# Designing an antibody Fv against a NifU family protein

The target is a NifU family protein from Actinomycetes bacterium: MSEQATLIEGNLTDLSTALAADGYRLSVADVSAHGLRLDIEALSDACPDCLVPPPVMETIVRAAIPDADRFTTIDITYPEAATTHG

The starting Fv, numbered sequentially along each chain: VH: QVQLVQSGAEVKKTGSSVKVSCKASGYDFTKYFIHWVRQAPGQALEWMGHFYLLFGTTKYNDKFKGRVTLTVDRSMSTAYMELSSLRSEDTAMYYCKTSPQFLYYWGQGTMVTVSS VL: DIVMTQSPDSLAVSLGERATINCKSSQSLLRSAFGAGGLTWYQQKPGQPPKLLIYWASLLYSGVPDRFSGSGSGTDFTLTISSLQAEDVAVYYCQNLYKHTSTFGQGTKVEIK

All structures and binding outcomes here are predicted from modeled complexes, not measured.

## The heavy-chain loops and nearby light-chain contacts

What do heavy-chain Y32->K and S99->L do to the starting design, our first reference? Y32 packs against target E80 and hydrogen-bonds to its backbone, while S99 hydrogen-bonds to target D49.

The variant is an equally good predicted binder, so the reference stays. K32 keeps the backbone bond and adds bonds to target T83 and H85, but leucine has no hydroxyl to offer D49. Gains and losses may cancel.

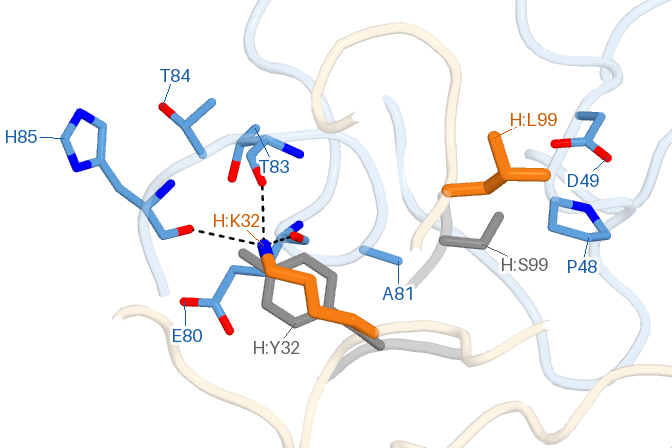
Heavy-chain Y32->K and S99->L near target D49, E80, T83 and H85, with old side chains gray, new ones orange and target residues blue. In every panel, a dashed line is a polar contact in that particular model; some don't hold up in repeat predictions, and the text doesn't count them.

How about heavy-chain Y32->D and Y104->N with light-chain Y55->E? Y32 touches target E80, Y104 has no steady partner, and Y55 lies against target P53.

As a predicted binder, this design is level with the reference, which stands. D32 and N104 make no lasting target contact, and E55 still rests on P53. The tyrosine contact with E80 appears dispensable.

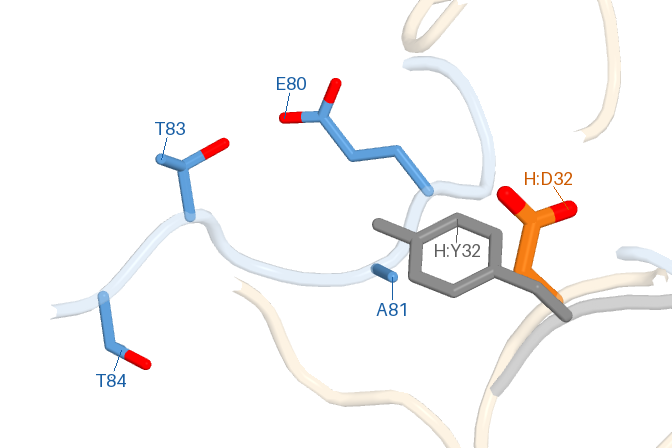
Heavy-chain Y32->D beside target E80, A81, T83 and T84.

What happens with heavy-chain F102->Y and light-chain R31->M? F102 packs against target Y78 and A81, and R31 forms a salt bridge with target D22.

The result is a poorer predicted binder and is set aside. Its modeled position is too uncertain to read contacts from. Methionine cannot form the salt bridge, and the added hydroxyl may suit a nonpolar site badly, but either mutation could be responsible.

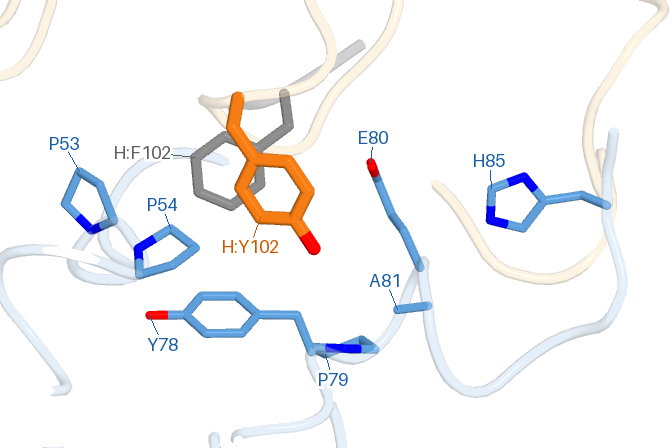
Heavy-chain F102->Y among target P53, P54, Y78 and A81.

How do heavy-chain F33->N and Y52->K fare? F33 sits against target P48, while Y52 only brushes target A42, L43, S44, A46 and E80.

They give a comparable predicted binder, leaving the reference unchanged. N33 hardly reaches P48, but K52 hydrogen-bonds to the backbone of S44 and A46. A lysine's amine suits backbone carbonyls and may make up for the lost ring.

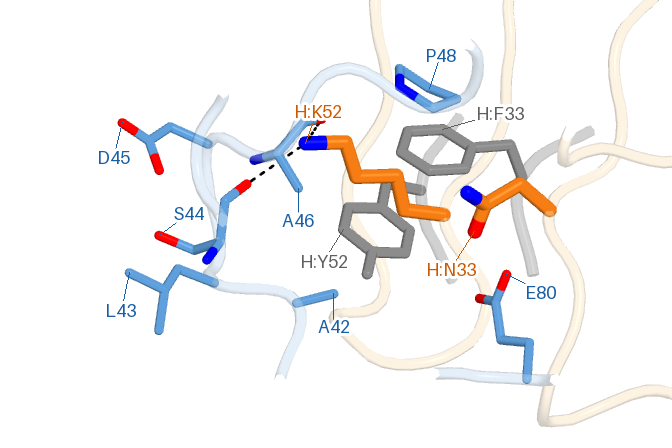
Heavy-chain Y52->K and F33->N by target S44, A46 and P48.

What comes of heavy-chain Y32->H with L103->S? Y32 has its packing and backbone bond at target E80, and L103 has no steady contact with the target.

This is a better predicted binder and becomes the reference, carrying both mutations forward. H32 keeps the tyrosine's contacts and adds a hydrogen bond to the E80 side chain, while S103 stays clear of the target. The extra bond may help, although lysine also added bonds here without a net gain, so an indirect effect of S103 is plausible too.

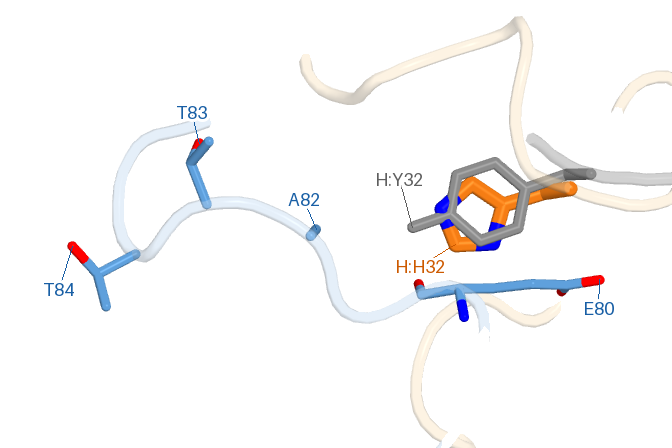
Heavy-chain Y32->H near target E80, A82, T83 and T84.

## The CDR-H2 edge and the light-chain loops

What if two rings each gain a hydroxyl, through heavy-chain F55->Y and light-chain F34->Y? F55 covers target A42, L43 and S44. F34 nestles among the nonpolar target residues L15, A18, L19, V52 and I60.

The pair makes a better predicted binder, and both tyrosines enter the reference. Each keeps its packing. Y55 adds a hydrogen bond to the A42 backbone, and Y34 bonds to target D22 and the backbone of A18 and L19. Both sites seem to offer a polar partner beside the ring, though the round cannot divide the credit.

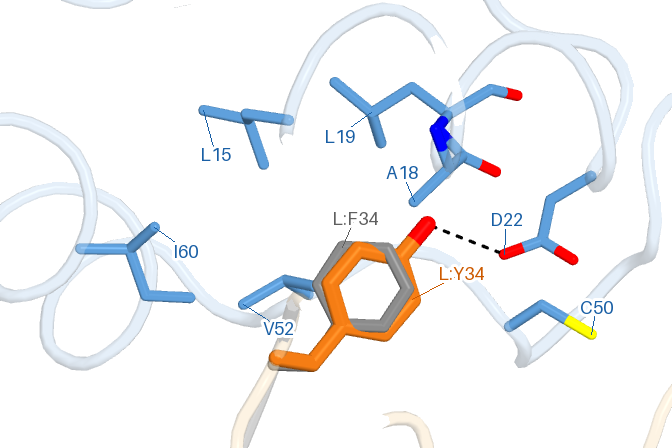
Light-chain F34->Y among target L15, A18, L19, D22, V52 and I60.

Where do heavy-chain G26->S and Y104->F with light-chain H100->Y lead? G26 makes no steady contact and Y104 only grazes target D49. H100 packs against target C47 and bonds to the backbone of target D45.

They lead to a poorer predicted binder, which is dropped. Y100 keeps the bond and extends its packing to target D45 and A46, while S26 and F104 have no steady partners. Heavy-chain Y55 slips off target A42, but heavy-chain Y52 gains contacts, so the interface offers no clear explanation.

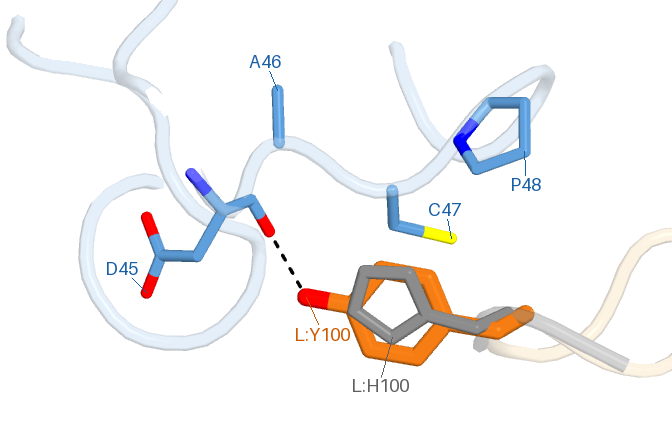
Light-chain H100->Y against target D45, A46, C47 and P48.

What is the effect of heavy-chain H50->W and Y55->R? H50 rests on target P48, and Y55 covers target A42 to S44 while bonding to the A42 backbone.

The variant is a poorer predicted binder than the reference. W50 still meets P48. R55 keeps the backbone bond and gains a salt bridge with target E41, but stops packing on A42. An exposed charge pair may be worth less than a ring's flat face, or tryptophan may be too bulky.

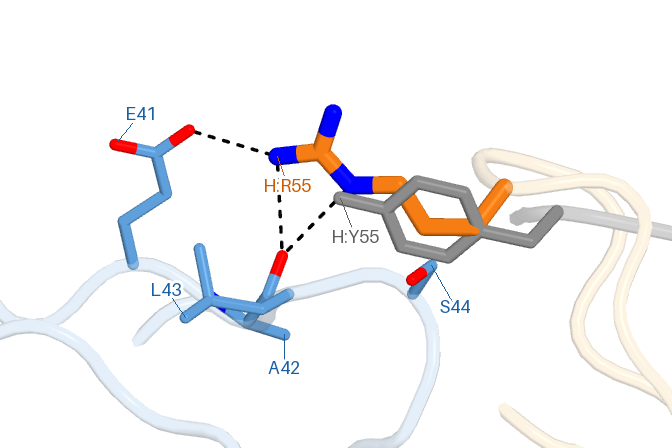
Heavy-chain Y55->R beside target E41, A42, L43 and S44.

What about heavy-chain Y52->E and L54->F? Y52 lightly touches target A42, L43, S44, A46 and E80, and L54 just reaches A42.

Together they yield a far poorer predicted binder, and neither is kept. E52 loses steady contact, while F54 gets no more purchase than leucine. Given that lysine was tolerated at 52, a negative charge may be unwelcome near backbone carbonyls and E80, though F54 could contribute.

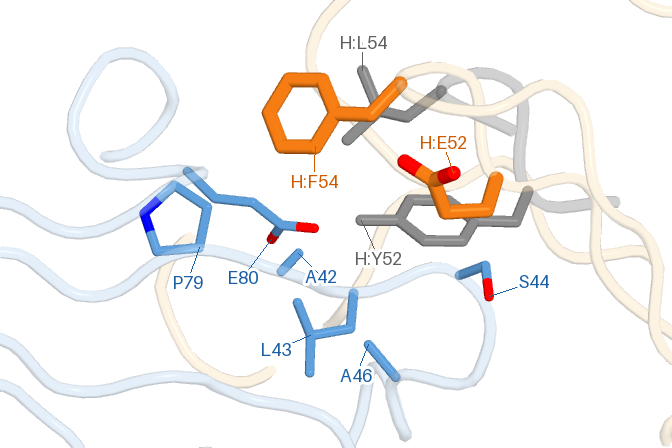
Heavy-chain L54->F and Y52->E near target A42, S44, A46 and E80.

How does the design respond to heavy-chain Y55->M and light-chain W56->M? Y55 lies over target A42 to S44, and W56 spans target C50, L51, V52, P53 and V56.

A far poorer predicted binder results, with no reliable modeled placement, and the reference holds. Methionine is nonpolar but narrow and flexible, so it probably cannot replace a broad, rigid ring at one or both sites.

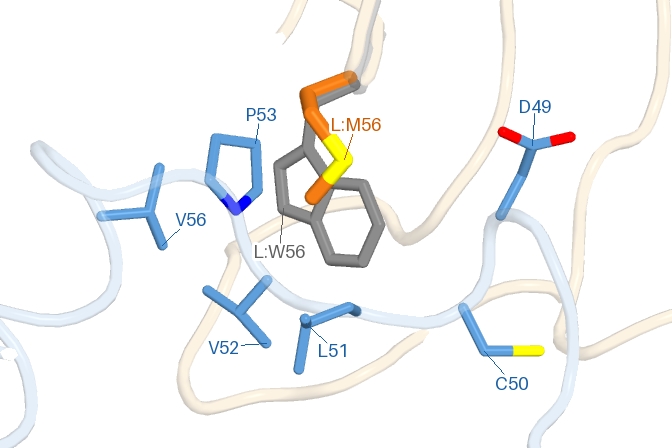
Light-chain W56->M, overlaid on the reference pose, beside target C50, L51, V52, P53 and V56.

What follows from heavy-chain Y55->L with light-chain R31->K and K99->Y? Y55 packs and bonds at target A42, R31 pairs with target D22, and K99 skims target C47 and C50.

This design is a far poorer predicted binder and is discarded. It settles into no trustworthy pose. Leucine lacks the ring and hydroxyl, and lysine keeps arginine's charge without its forked hydrogen-bonding tip. Either loss could matter, as could the bulk of Y99.

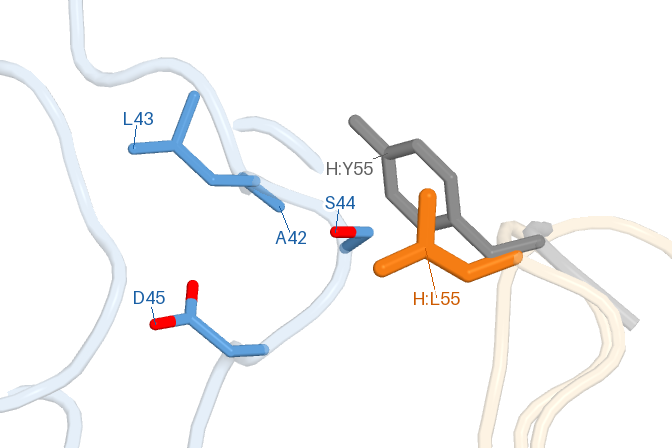
Heavy-chain Y55->L, overlaid on the reference pose, beside target A42, L43, S44 and D45.

## Around target P48 and D49 and their flanks

What changes with heavy-chain S99->T and Y104->S plus light-chain S102->R? S99 hydrogen-bonds to target D49, Y104 barely meets that residue, and S102 has no steady partner.

The combination is a far better predicted binder, and all three mutations join the reference. T99 keeps the D49 bond and adds packing, R102 bonds to the backbone of target P48, and S104 brushes target H85. The pose also shifts: light-chain Y34 leaves target L15 and A18 for M57 and the C50 backbone, and light-chain W56 bonds to the backbone of target L51. A closer hold on this loop likely explains the gain, but no mutation is tested alone.

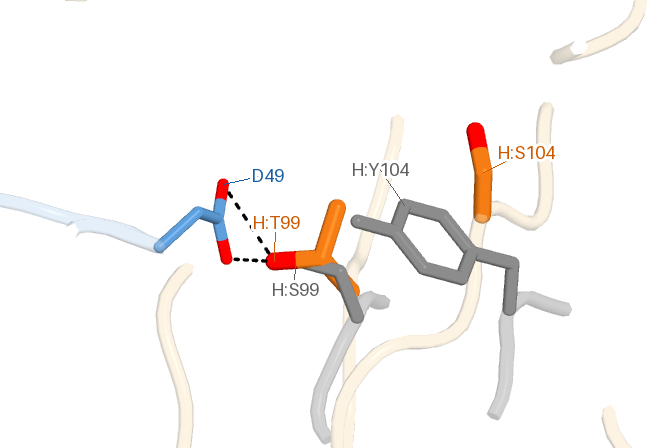
Heavy-chain S99->T and Y104->S with target D49.

What do light-chain R31->Q and L97->V bring? R31 holds the salt bridge to target D22, and L97 is in slight contact with target P48, D49 and C50.

They produce a far poorer predicted binder, so neither is adopted. V97 packs against D49 and C50, but neutral Q31 only grazes D22. Light-chain Y34 returns toward target L15 and A18, and the backbone bonds to target C50 and L51 disappear. The missing salt bridge is a likely cause.

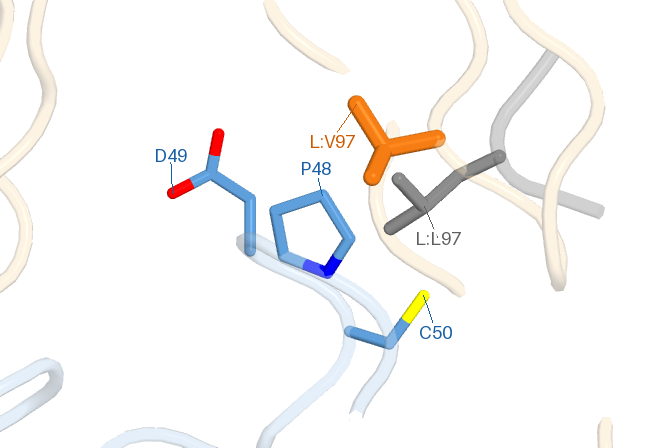
Light-chain L97->V next to target P48, D49 and C50.

How do the larger side chains of light-chain A33->V and L97->F work out? A33 touches target L15, and L97 sits loosely by target P48 to C50.

The variant is neither a better nor a poorer predicted binder, and the reference remains. V33 also reaches target A18, and F97 packs on D49 and C50. Those gains may be offset as heavy-chain T99 lets go of D49 and light-chain Y34 loses its C50 bond. Tolerance at 97 here hints that R31->Q mattered more in the previous round.

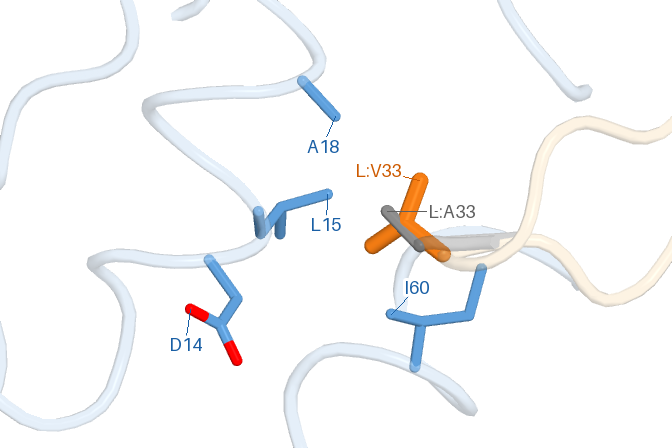
Light-chain A33->V near target D14, L15, A18 and I60.

What results from heavy-chain D28->N and Y52->F? D28 has no steady contact, and Y52 lightly touches target A42, L43, S44 and A46.

The outcome is a far poorer predicted binder. N28 just reaches target E80, and F52 packs on target A42 and A81. Meanwhile heavy-chain T99 loses target D49 and heavy-chain F102 loses target V52. The new packing may draw the heavy chain away from more useful contacts, though the cause is not isolated.

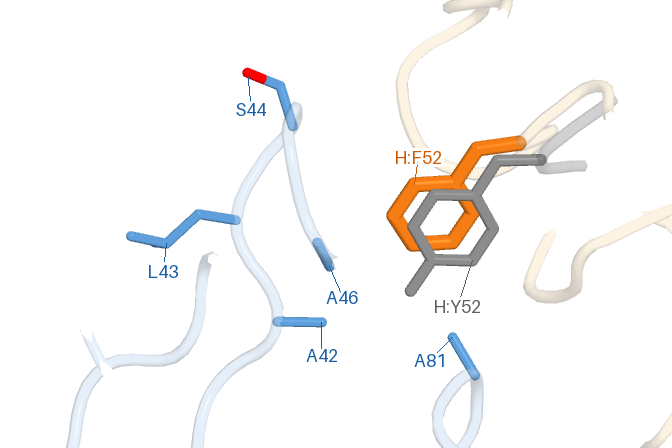
Heavy-chain Y52->F among target A42, L43, S44, A46 and A81.

## The resulting design

The best design carries heavy-chain Y32->H, F55->Y, S99->T, L103->S and Y104->S, with light-chain F34->Y and S102->R. It is a far better predicted binder than the start, and its interface is modeled with confidence.

Its sequence is: VH: QVQLVQSGAEVKKTGSSVKVSCKASGYDFTKHFIHWVRQAPGQALEWMGHFYLLYGTTKYNDKFKGRVTLTVDRSMSTAYMELSSLRSEDTAMYYCKTTPQFSSYWGQGTMVTVSS VL: DIVMTQSPDSLAVSLGERATINCKSSQSLLRSAYGAGGLTWYQQKPGQPPKLLIYWASLLYSGVPDRFSGSGSGTDFTLTISSLQAEDVAVYYCQNLYKHTRTFGQGTKVEIK

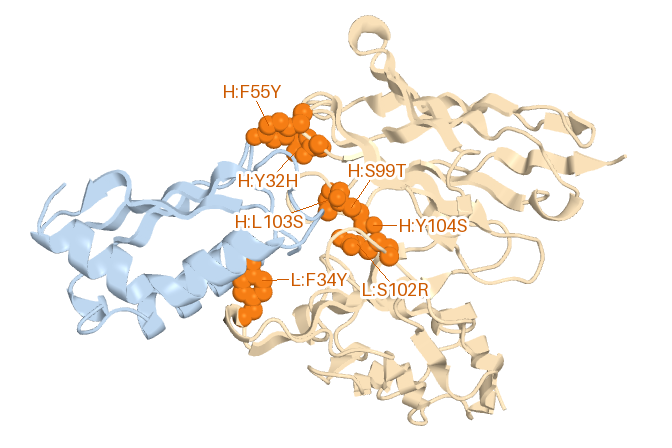
The whole complex, with the target pale blue, the binder pale orange and the side chains changed from the start as orange spheres.

## What this target wants from a binder

The predictions favor surrounding the target loop from D45 to P53 with rings and hydrogen-bond donors. Heavy-chain F33, H35 and H50 cradle target P48, while light-chain H100 and R102 bond to the loop's backbone. A small hydroxyl-bearing residue at heavy-chain 99, here threonine, suits target D49. Broad aromatics, light-chain W56 and heavy-chain F102, cover target L51 and V52, with F102 extending to Y78.

On the flanks, the predictions favor tyrosine at heavy-chain 55 over target A42 to S44, tyrosine at light-chain 34 against target V52, M57 and I60, and arginine at light-chain 31 facing target D22. Heavy-chain 32 is more forgiving.

They argue against replacing light-chain R31 or W56, giving up the ring at heavy-chain 55, or putting glutamate or phenylalanine at heavy-chain 52, although each was tried only alongside other mutations. Extra packing is not enough by itself, and the predictions favor additions that preserve the hold on the central loop.